The target was an NAD-binding protein from Streptomyces, possibly a single domain of it. The site lay across several of its helices and the adjoining loops, where hydrophobic side chains sat among lysines and histidines.

Target sequence: MRPCSARWAGPRSGWGPAGDGTKTKLVLNSWLVNLVEATAETLPFAGHLGLDPASIVELLRSTPLGGPHAVHKATTMLAGNFTPAFALKHALKDAELAVQAAHSSGTRLALTEALLPRWRQTALLHAGNDLSAVYITA

Starting minibinder, 69 residues: DDSDEVLFNAYEIALNYDDDDDDDDALRAALRAVRRDPHLPGSELRAFRRFLRRVGGDNPAVRAFLRDL

Predicted complex (target, then binder):
């Protein structure tokens, strides 16, 4: 089922600060899934170049290049702990809604679109795990 | 450590709860954990409250949490 145009959440009602919460969540979820994907693929990339992925996490922790969420997810990825805080099935649904909302509004989320095929593949076995489980297939 | 995990979980649940879901148990539990955490720094609690005001909409548990603090 596809949401309506730019408003996708159903019939038109009042617009303003109260209605902006849903749009804000959609935007932040797009940021969140991109951040998790960037984190998930950077760690094995470091390993393929002969670096210790844990040392990359420390650089993310100790410099402005990272942030608390990325460091937290990277740490749990390296530990193999995918107990869900935000289930991959829900994150994937939100990412697909964000892509649809962008298309309906006349723009495109190229990074989010690019991550979808591998996230769908990961969800075949890990839909109930934390969204960081995309690390398993990265 | 434990406070970092409580707050981290609360941000993710608050961002992603489904307004159409009749069961807000996870959201209520996460908000309760934040409220009852004796080690959560005041600045982090204030930032979380600002976030909830921006994304929380009309959810009764969010409104109650914001009103109590």
């Amino acid at each position: 089922m596809r949401p309506c145009s730019a408003r996708w959440a159903g019939p038109r009602s009042g617009w303003g600060p109260a209605g902006d919460g849903t749009k804000t969540k959609l935007v932040l979820n797009s940021w969140l899934v991109n951040l998790v994907e960037a984190t998930a693929e950077t760690l094995p990339f470091a390993g393929h170049l002969g670096l210790d992925p844990a040392s990359i996490v420390e650089l993310l922790r100790s410099t402005p290049l990272g942030g608390p969420h990325a460091v937290h997810k990277a740490t749990t990825m390296l530990a193999g702990n995918f107990t869900p805080a935000f289930a991959l099935k829900h994150a994937l649904k939100d990412a697909e809604l964000a892509v649809q909302a962008a298309h309906s509004s006349g723009t495109r989320l190229a990074l989010t679109e690019a991550l979808l095929p591998r996230w769908r593949q990961t969800a075949l076995l890990h839909a109930g795990n934390d969204l960081s489980a995309v690390y398993i297939t990265a | 450590d434990d406070s970092d995990e409580v707050l981290f979980n609360a941000y993710e649940i608050a961002l992603n709860y489904d307004d159409d879901d009749d069961d807000d148990d996870a959201l209520r539990a996460a908000l309760r954990a934040v409220r009852r955490d004796p080690h959560l720094p005041g600045s982090e609690l204030r930032a979380f409250r600002r976030f909830l005001r921006r994304v929380g909409g009309d959810n009764p548990a969010v409104r109650a949490f914001l009103r109590d603090l």

All structures and binding outcomes here were computed predictions, and none was measured experimentally.

The binder began with its first helix against the site. Its E5 rested on target H72, F8 on H69, H72 and K73, and L15 on K25, L28 and N29. Binder E12 hydrogen-bonded to target H69 and formed a salt bridge with K73, while binder N16 hydrogen-bonded to target N29; both touched target F86. From the third helix, R54 and V55 reached target T24. Each mutant was made from, and compared with, the best design so far, called the parent.

The mutant A14D/V55W was predicted to weaken binding. In the parent, A14 on the first helix grazed target K25, and V55 lay against T24 and K25. The mutant could not be placed confidently. Tryptophan may have been too bulky, or aspartate poorly accommodated despite the nearby lysine.

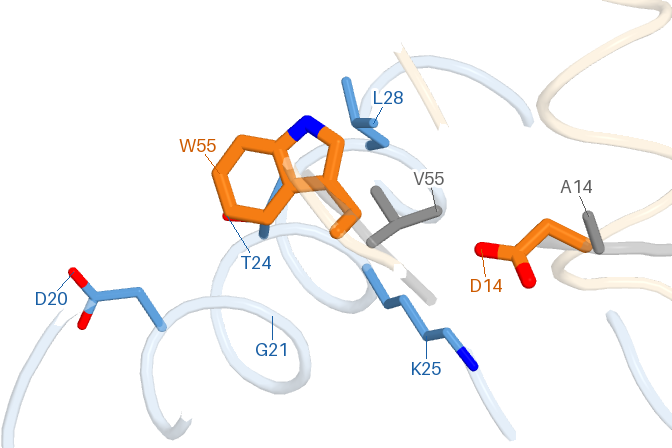
A14D/V55W laid onto the parent's pose near target T24, K25 and L28, with old side chains in gray, new ones in orange and target residues in blue. The close-ups each come from a single predicted structure, whose polar contacts are dashed; the description keeps to bonds found in a majority of the models.

E12N/L15F gave a predicted loss of affinity. No reliable pose emerged. Asparagine lacked the charge that had paired E12 with target K73, and phenylalanine may have crowded leucine's place beside target L28 and N29. Either substitution could have been responsible.

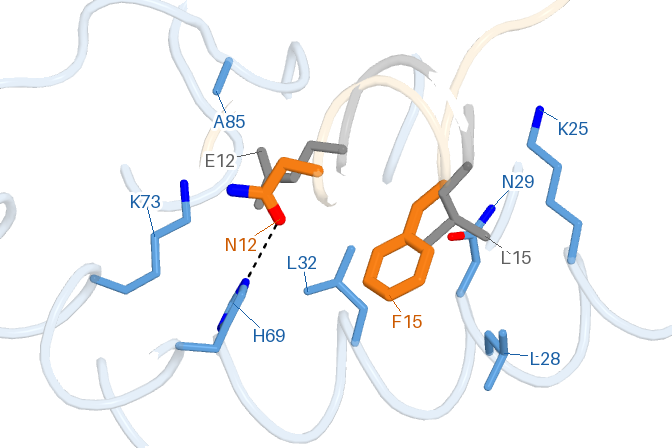
E12N/L15F beside target L28, N29, H69 and K73.

Swapped into the parent, F8M/E12D boosted modelled binding, and both substitutions were carried forward. M8 kept target H69 and H72 while trading K73 for P68. The shorter D12 preserved the bonds to target H69 and K73 and added packing against A85. Elsewhere, binder I13 reached target A85 and N16 reached H90, although N16 lost its hydrogen bond and L15 and V55 lost their packing on target K25. A flexible methionine and a shorter acid may together have let the helix settle toward the target's A85 loop.

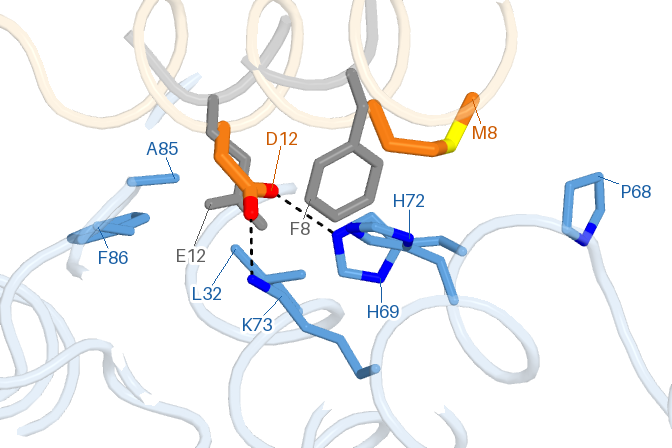
F8M/E12D with target P68, H69, H72, K73 and A85.

Relative to this new parent, L15I/R54Y was predicted to be a poorer binder. I15 kept target L28 and F86 and added N29, but Y54 only skimmed G21 and T24, losing arginine's hydrogen bond to T24. The pose shifted. The lost bond or the fit of a beta-branched side chain in the helix could explain the decline.

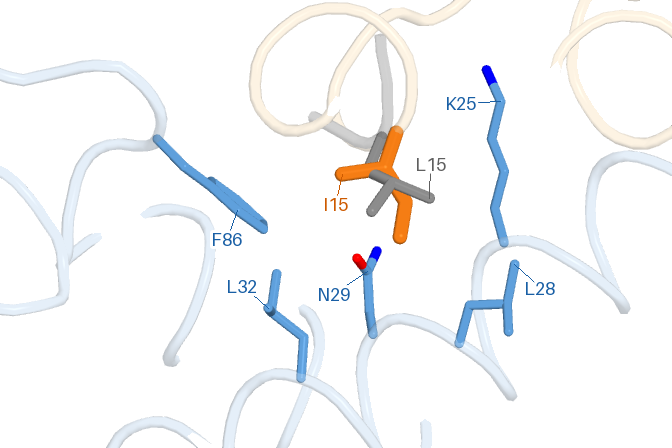
L15I among target L28, N29 and F86.

With D12M/Y17W in the binder, computed affinity fell. M12 lay against target L32, H69 and F86 but lost the hydrogen bond to H69 and the salt bridge to K73. Binder loop residue 17 kept its backbone hydrogen bond to target K25. The binder shifted, regaining some starting contacts while leaving target H72, A85 and H90. Hydrophobic packing was probably a poor replacement for the acid's polar bonds.

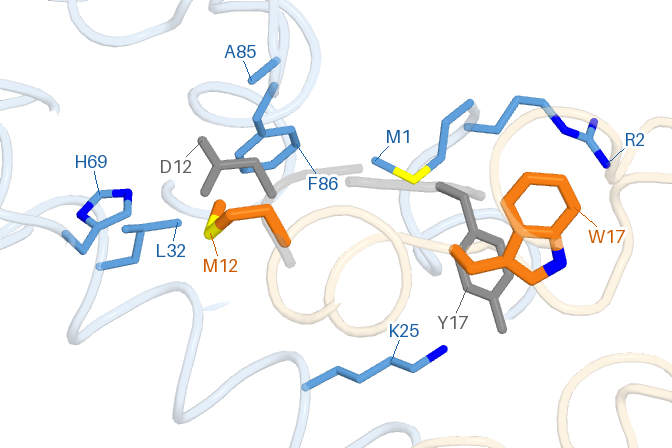
D12M/Y17W near target K25, L32, H69 and F86.

The predicted effect of L15F/R54Y on binding was strongly unfavorable. Parent L15 had rested on target L28 and F86, and R54 had bonded to T24; the mutant had no dependable pose. Since R54Y did less harm when paired with isoleucine, an aromatic ring seemed the worse fit at binder position 15.

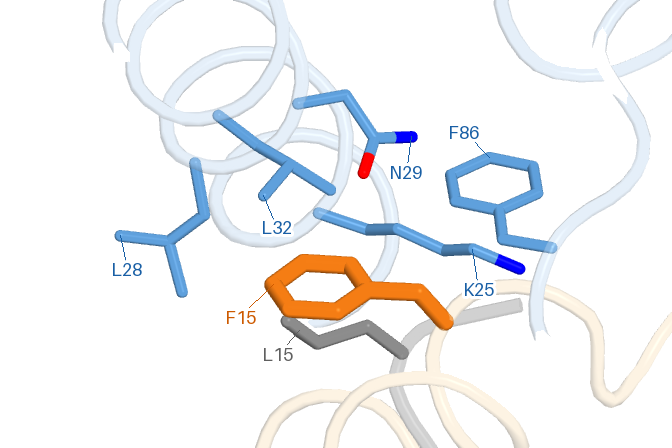
L15F with target L28, N29, L32 and F86.

In the computational screen, D12K/Y17F weakened binding greatly. Its placement was uncertain, but lysine put a positive charge where aspartate had paired with target K73, making repulsion a likely cause. Y17 had bonded to target K25 through its backbone, which phenylalanine could in principle also do.

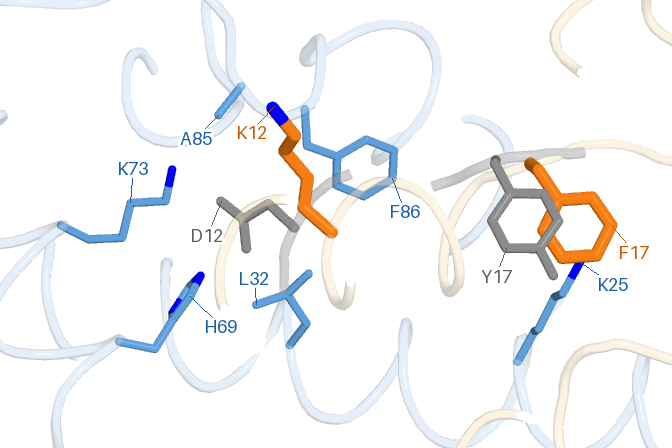
D12K/Y17F alongside target K25, H69 and K73.

D12F/L15D brought a large loss of predicted affinity. No trustworthy pose was found. The pair removed the acid facing target H69 and K73 and introduced one facing the hydrophobic L28 and F86, plausibly mismatching both patches.

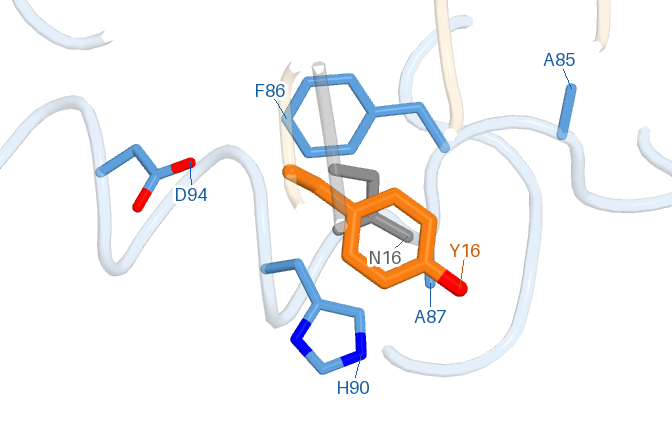
D12F/L15D near target L28, L32, H69 and F86.

Introducing M8Y/A14G severely impaired modelled binding. M8 had fitted against target P68, H69 and H72, while A14 had only brushed K25, and the mutant's contacts could not be assigned. The rigid tyrosine may have fitted less well, and glycine may have destabilized the first helix.

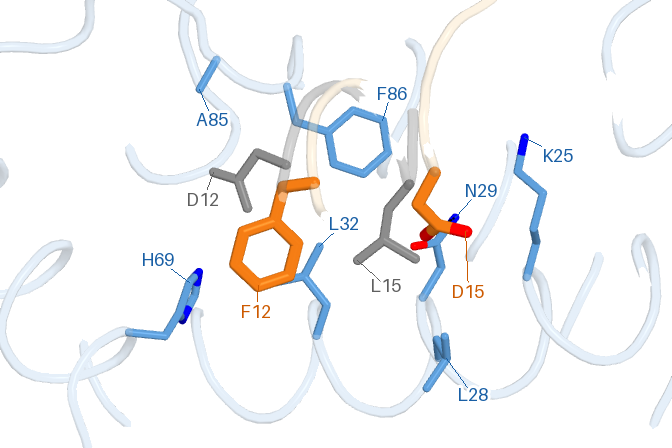
M8Y laid onto the parent's pose beside target P68, H69 and H72.

Compared with the parent, M8H/N16Y was expected to bind less well. This mutant also lacked a convincing pose. Histidine placed a polar ring where methionine had met target P68, H69 and H72, and tyrosine may have needed more room than N16 had beside target F86 and H90.

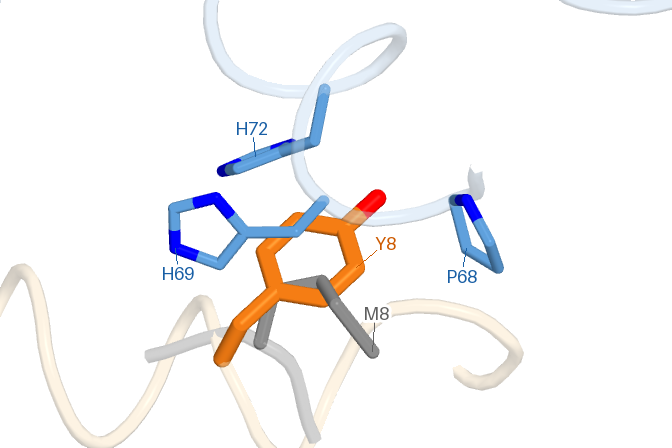
N16Y with target F86, H90 and D94.

When L15H/Y17K went into the binder, predicted affinity dropped. The complex was too uncertain to show new contacts. Histidine probably suited target L28 and F86 less well than leucine did, and a lysine in the binder loop may have been repelled by target K25.

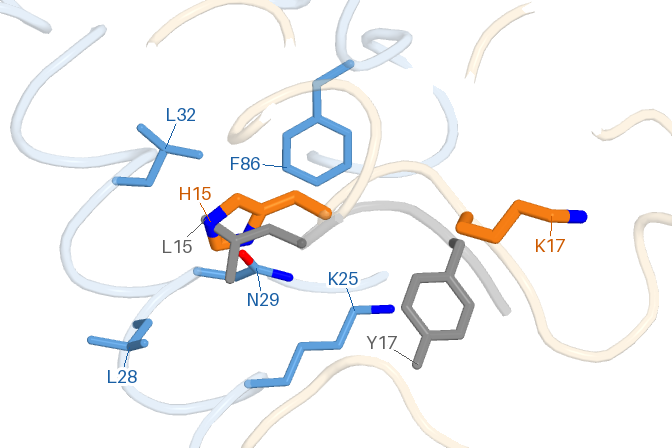
L15H/Y17K next to target K25, L28 and F86.

For L15E/V55I, the computed effect was highly unfavorable. The binder could not be positioned reliably. V55I added only a methyl group near target T24, so the likelier cause was the charge brought against target L28 and F86, as in the mutant carrying L15D.

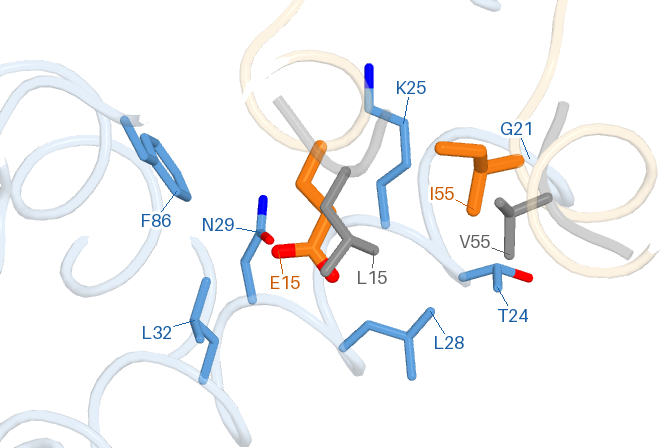
L15E/V55I with target T24, K25, L28 and F86.

E5T/N16A was predicted to strengthen binding greatly, and this mutant became the parent. T5 touched target H72 as glutamate had, while A16 kept F86 and gave up H90. These contacts did not explain so large a gain. Alanine favors helices and may have sat more comfortably than a polar amide against target F86, but neither substitution was tested alone.

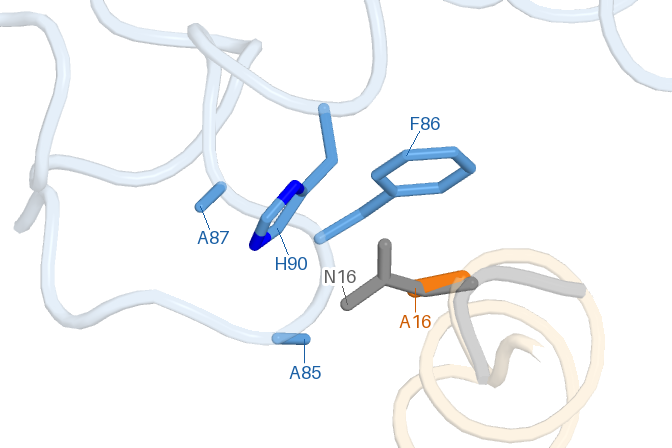
N16A beside target A85, F86 and H90.

D12E/I13V led to a predicted affinity loss. E12 retained the bonds to target H69 and K73 but no longer packed against F86, and the smaller V13 scarcely reached A85. A looser fit against that target loop was a plausible cause, consistent with the earlier gain from the pair containing E12D.

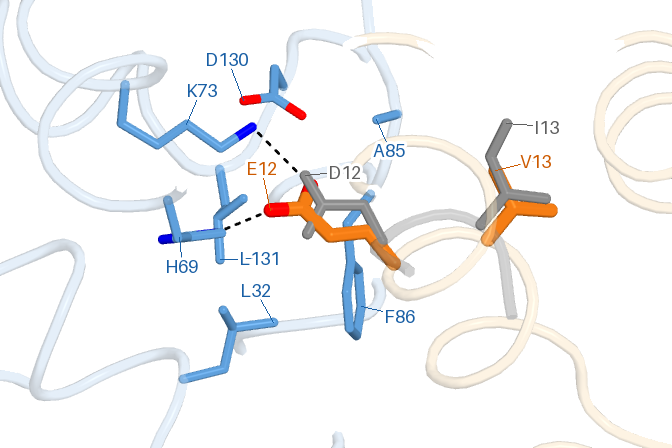
D12E/I13V among target H69, K73, A85 and F86.

Placed in the parent, I13R/F51L improved modelled binding, and both substitutions were kept. R13 still lay against target A85 and added a hydrogen bond to the backbone of P84. On the third helix, L51 barely reached target L28, against which phenylalanine had packed. Binder D18 gained a salt bridge to target R12, while L15 lost packing on target N29. Arginine's long stem and hydrogen-bonding tip offered a reasonable explanation, though its share could not be separated from that of F51L.

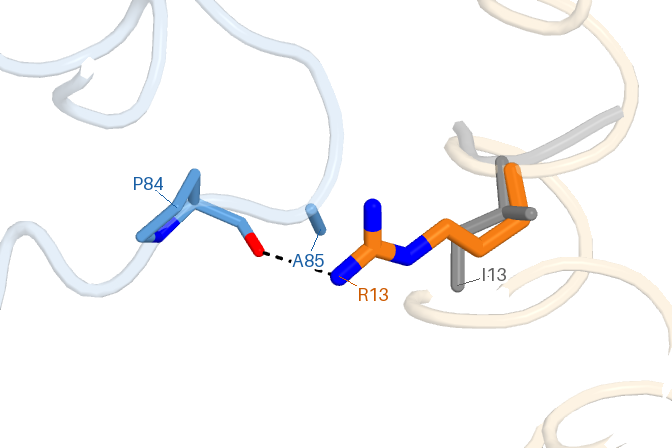
I13R with target P84 and A85.

Relative to that parent, D2R/L69S was predicted to be a roughly equivalent binder and was not kept. Both positions lay at the binder's ends, with no persistent target contact before or after. The salt bridge from binder D18 to target R12 disappeared at no evident cost.

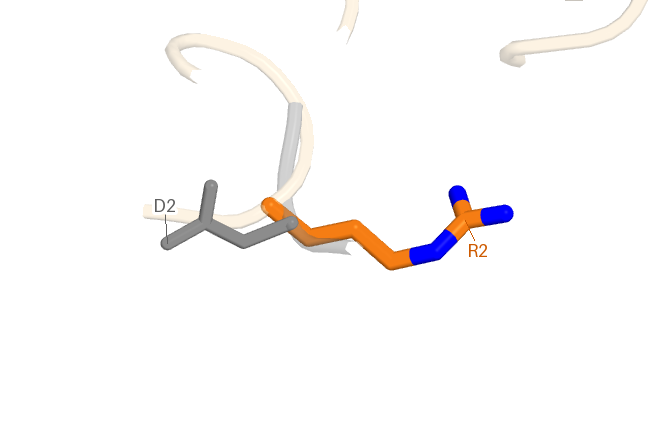
D2R, with no target residue close enough to draw.

With D18E/D20W in the binder, expected affinity fell. In the loop after the first helix, D18 had paired with target R12 and K93, whereas E18 paired with K25. Binder D20 had grazed target P11, R12 and S13, whereas W20 lay against H90. Binder A14 also lost its backbone hydrogen bond to target K25. The new contacts apparently did not make up for the old arrangement.

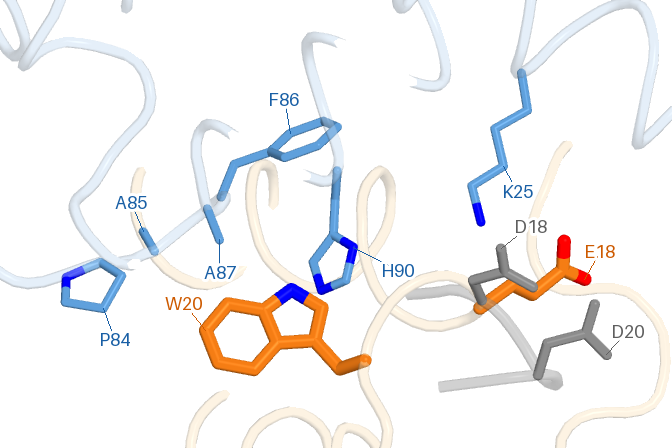
D18E/D20W, with the parent laid onto the new pose, near target K25, F86 and H90.

The predicted effect of D23S/D68R was about neutral, and the parent was retained. These positions, on the binder's second and fourth helices, had no lasting target contact in either form. Binder D18 again lost its salt bridge to target R12, suggesting that this pairing contributed little.

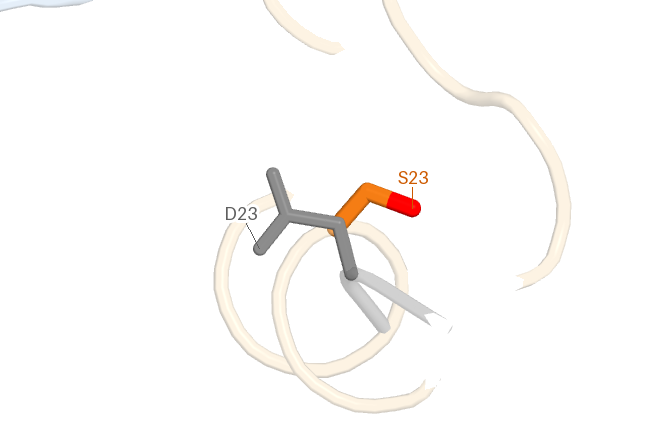
D23S, with no target residue within drawing distance.

The best design was E5T/F8M/E12D/I13R/N16A/F51L, which had a confidently modelled interface and was predicted to bind far better than the start.

Final sequence: DDSDTVLMNAYDRALAYDDDDDDDDALRAALRAVRRDPHLPGSELRAFRRLLRRVGGDNPAVRAFLRDL

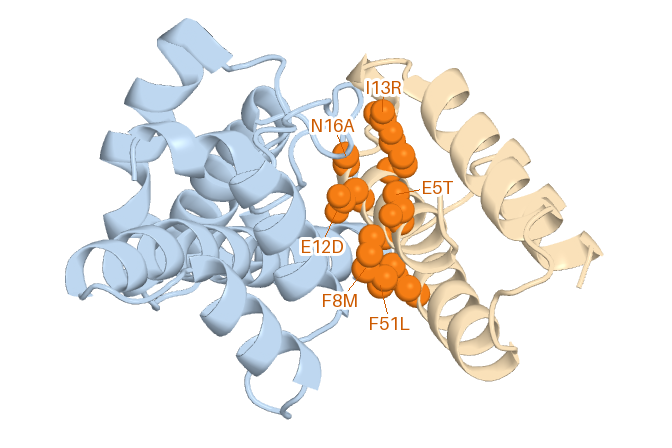
The whole final complex, with the target in pale blue, the binder in pale orange and side chains that differ from the start as orange spheres.

Overall, the predictions favored an interface carried by the binder's first helix, although all substitutions came in pairs and individual preferences remained inferences. At its center, they favored a short acid at position 12 for target H69 and K73, and leucine at 15 for target L28 and F86. Around these, they favored threonine at 5 against target H72, flexible methionine at 8 against P68, H69 and H72, arginine at 13 for the P84 backbone and A85, and a small alanine at 16 against F86. Support came from binder backbone bonds to target K25 and N29, from loop aspartates 18 and 21 facing target K93 and H90, and from binder R54 and V55 at target T24.

The predictions argued against losing or reversing the charge at binder position 12, and against charged, aromatic or beta-branched replacements at 15. Mutants that introduced rings at 8, 16, 20, 54 or 55, or replaced A14 or Y17, also had weaker predicted binding. Changing charges away from the interface made little predicted difference.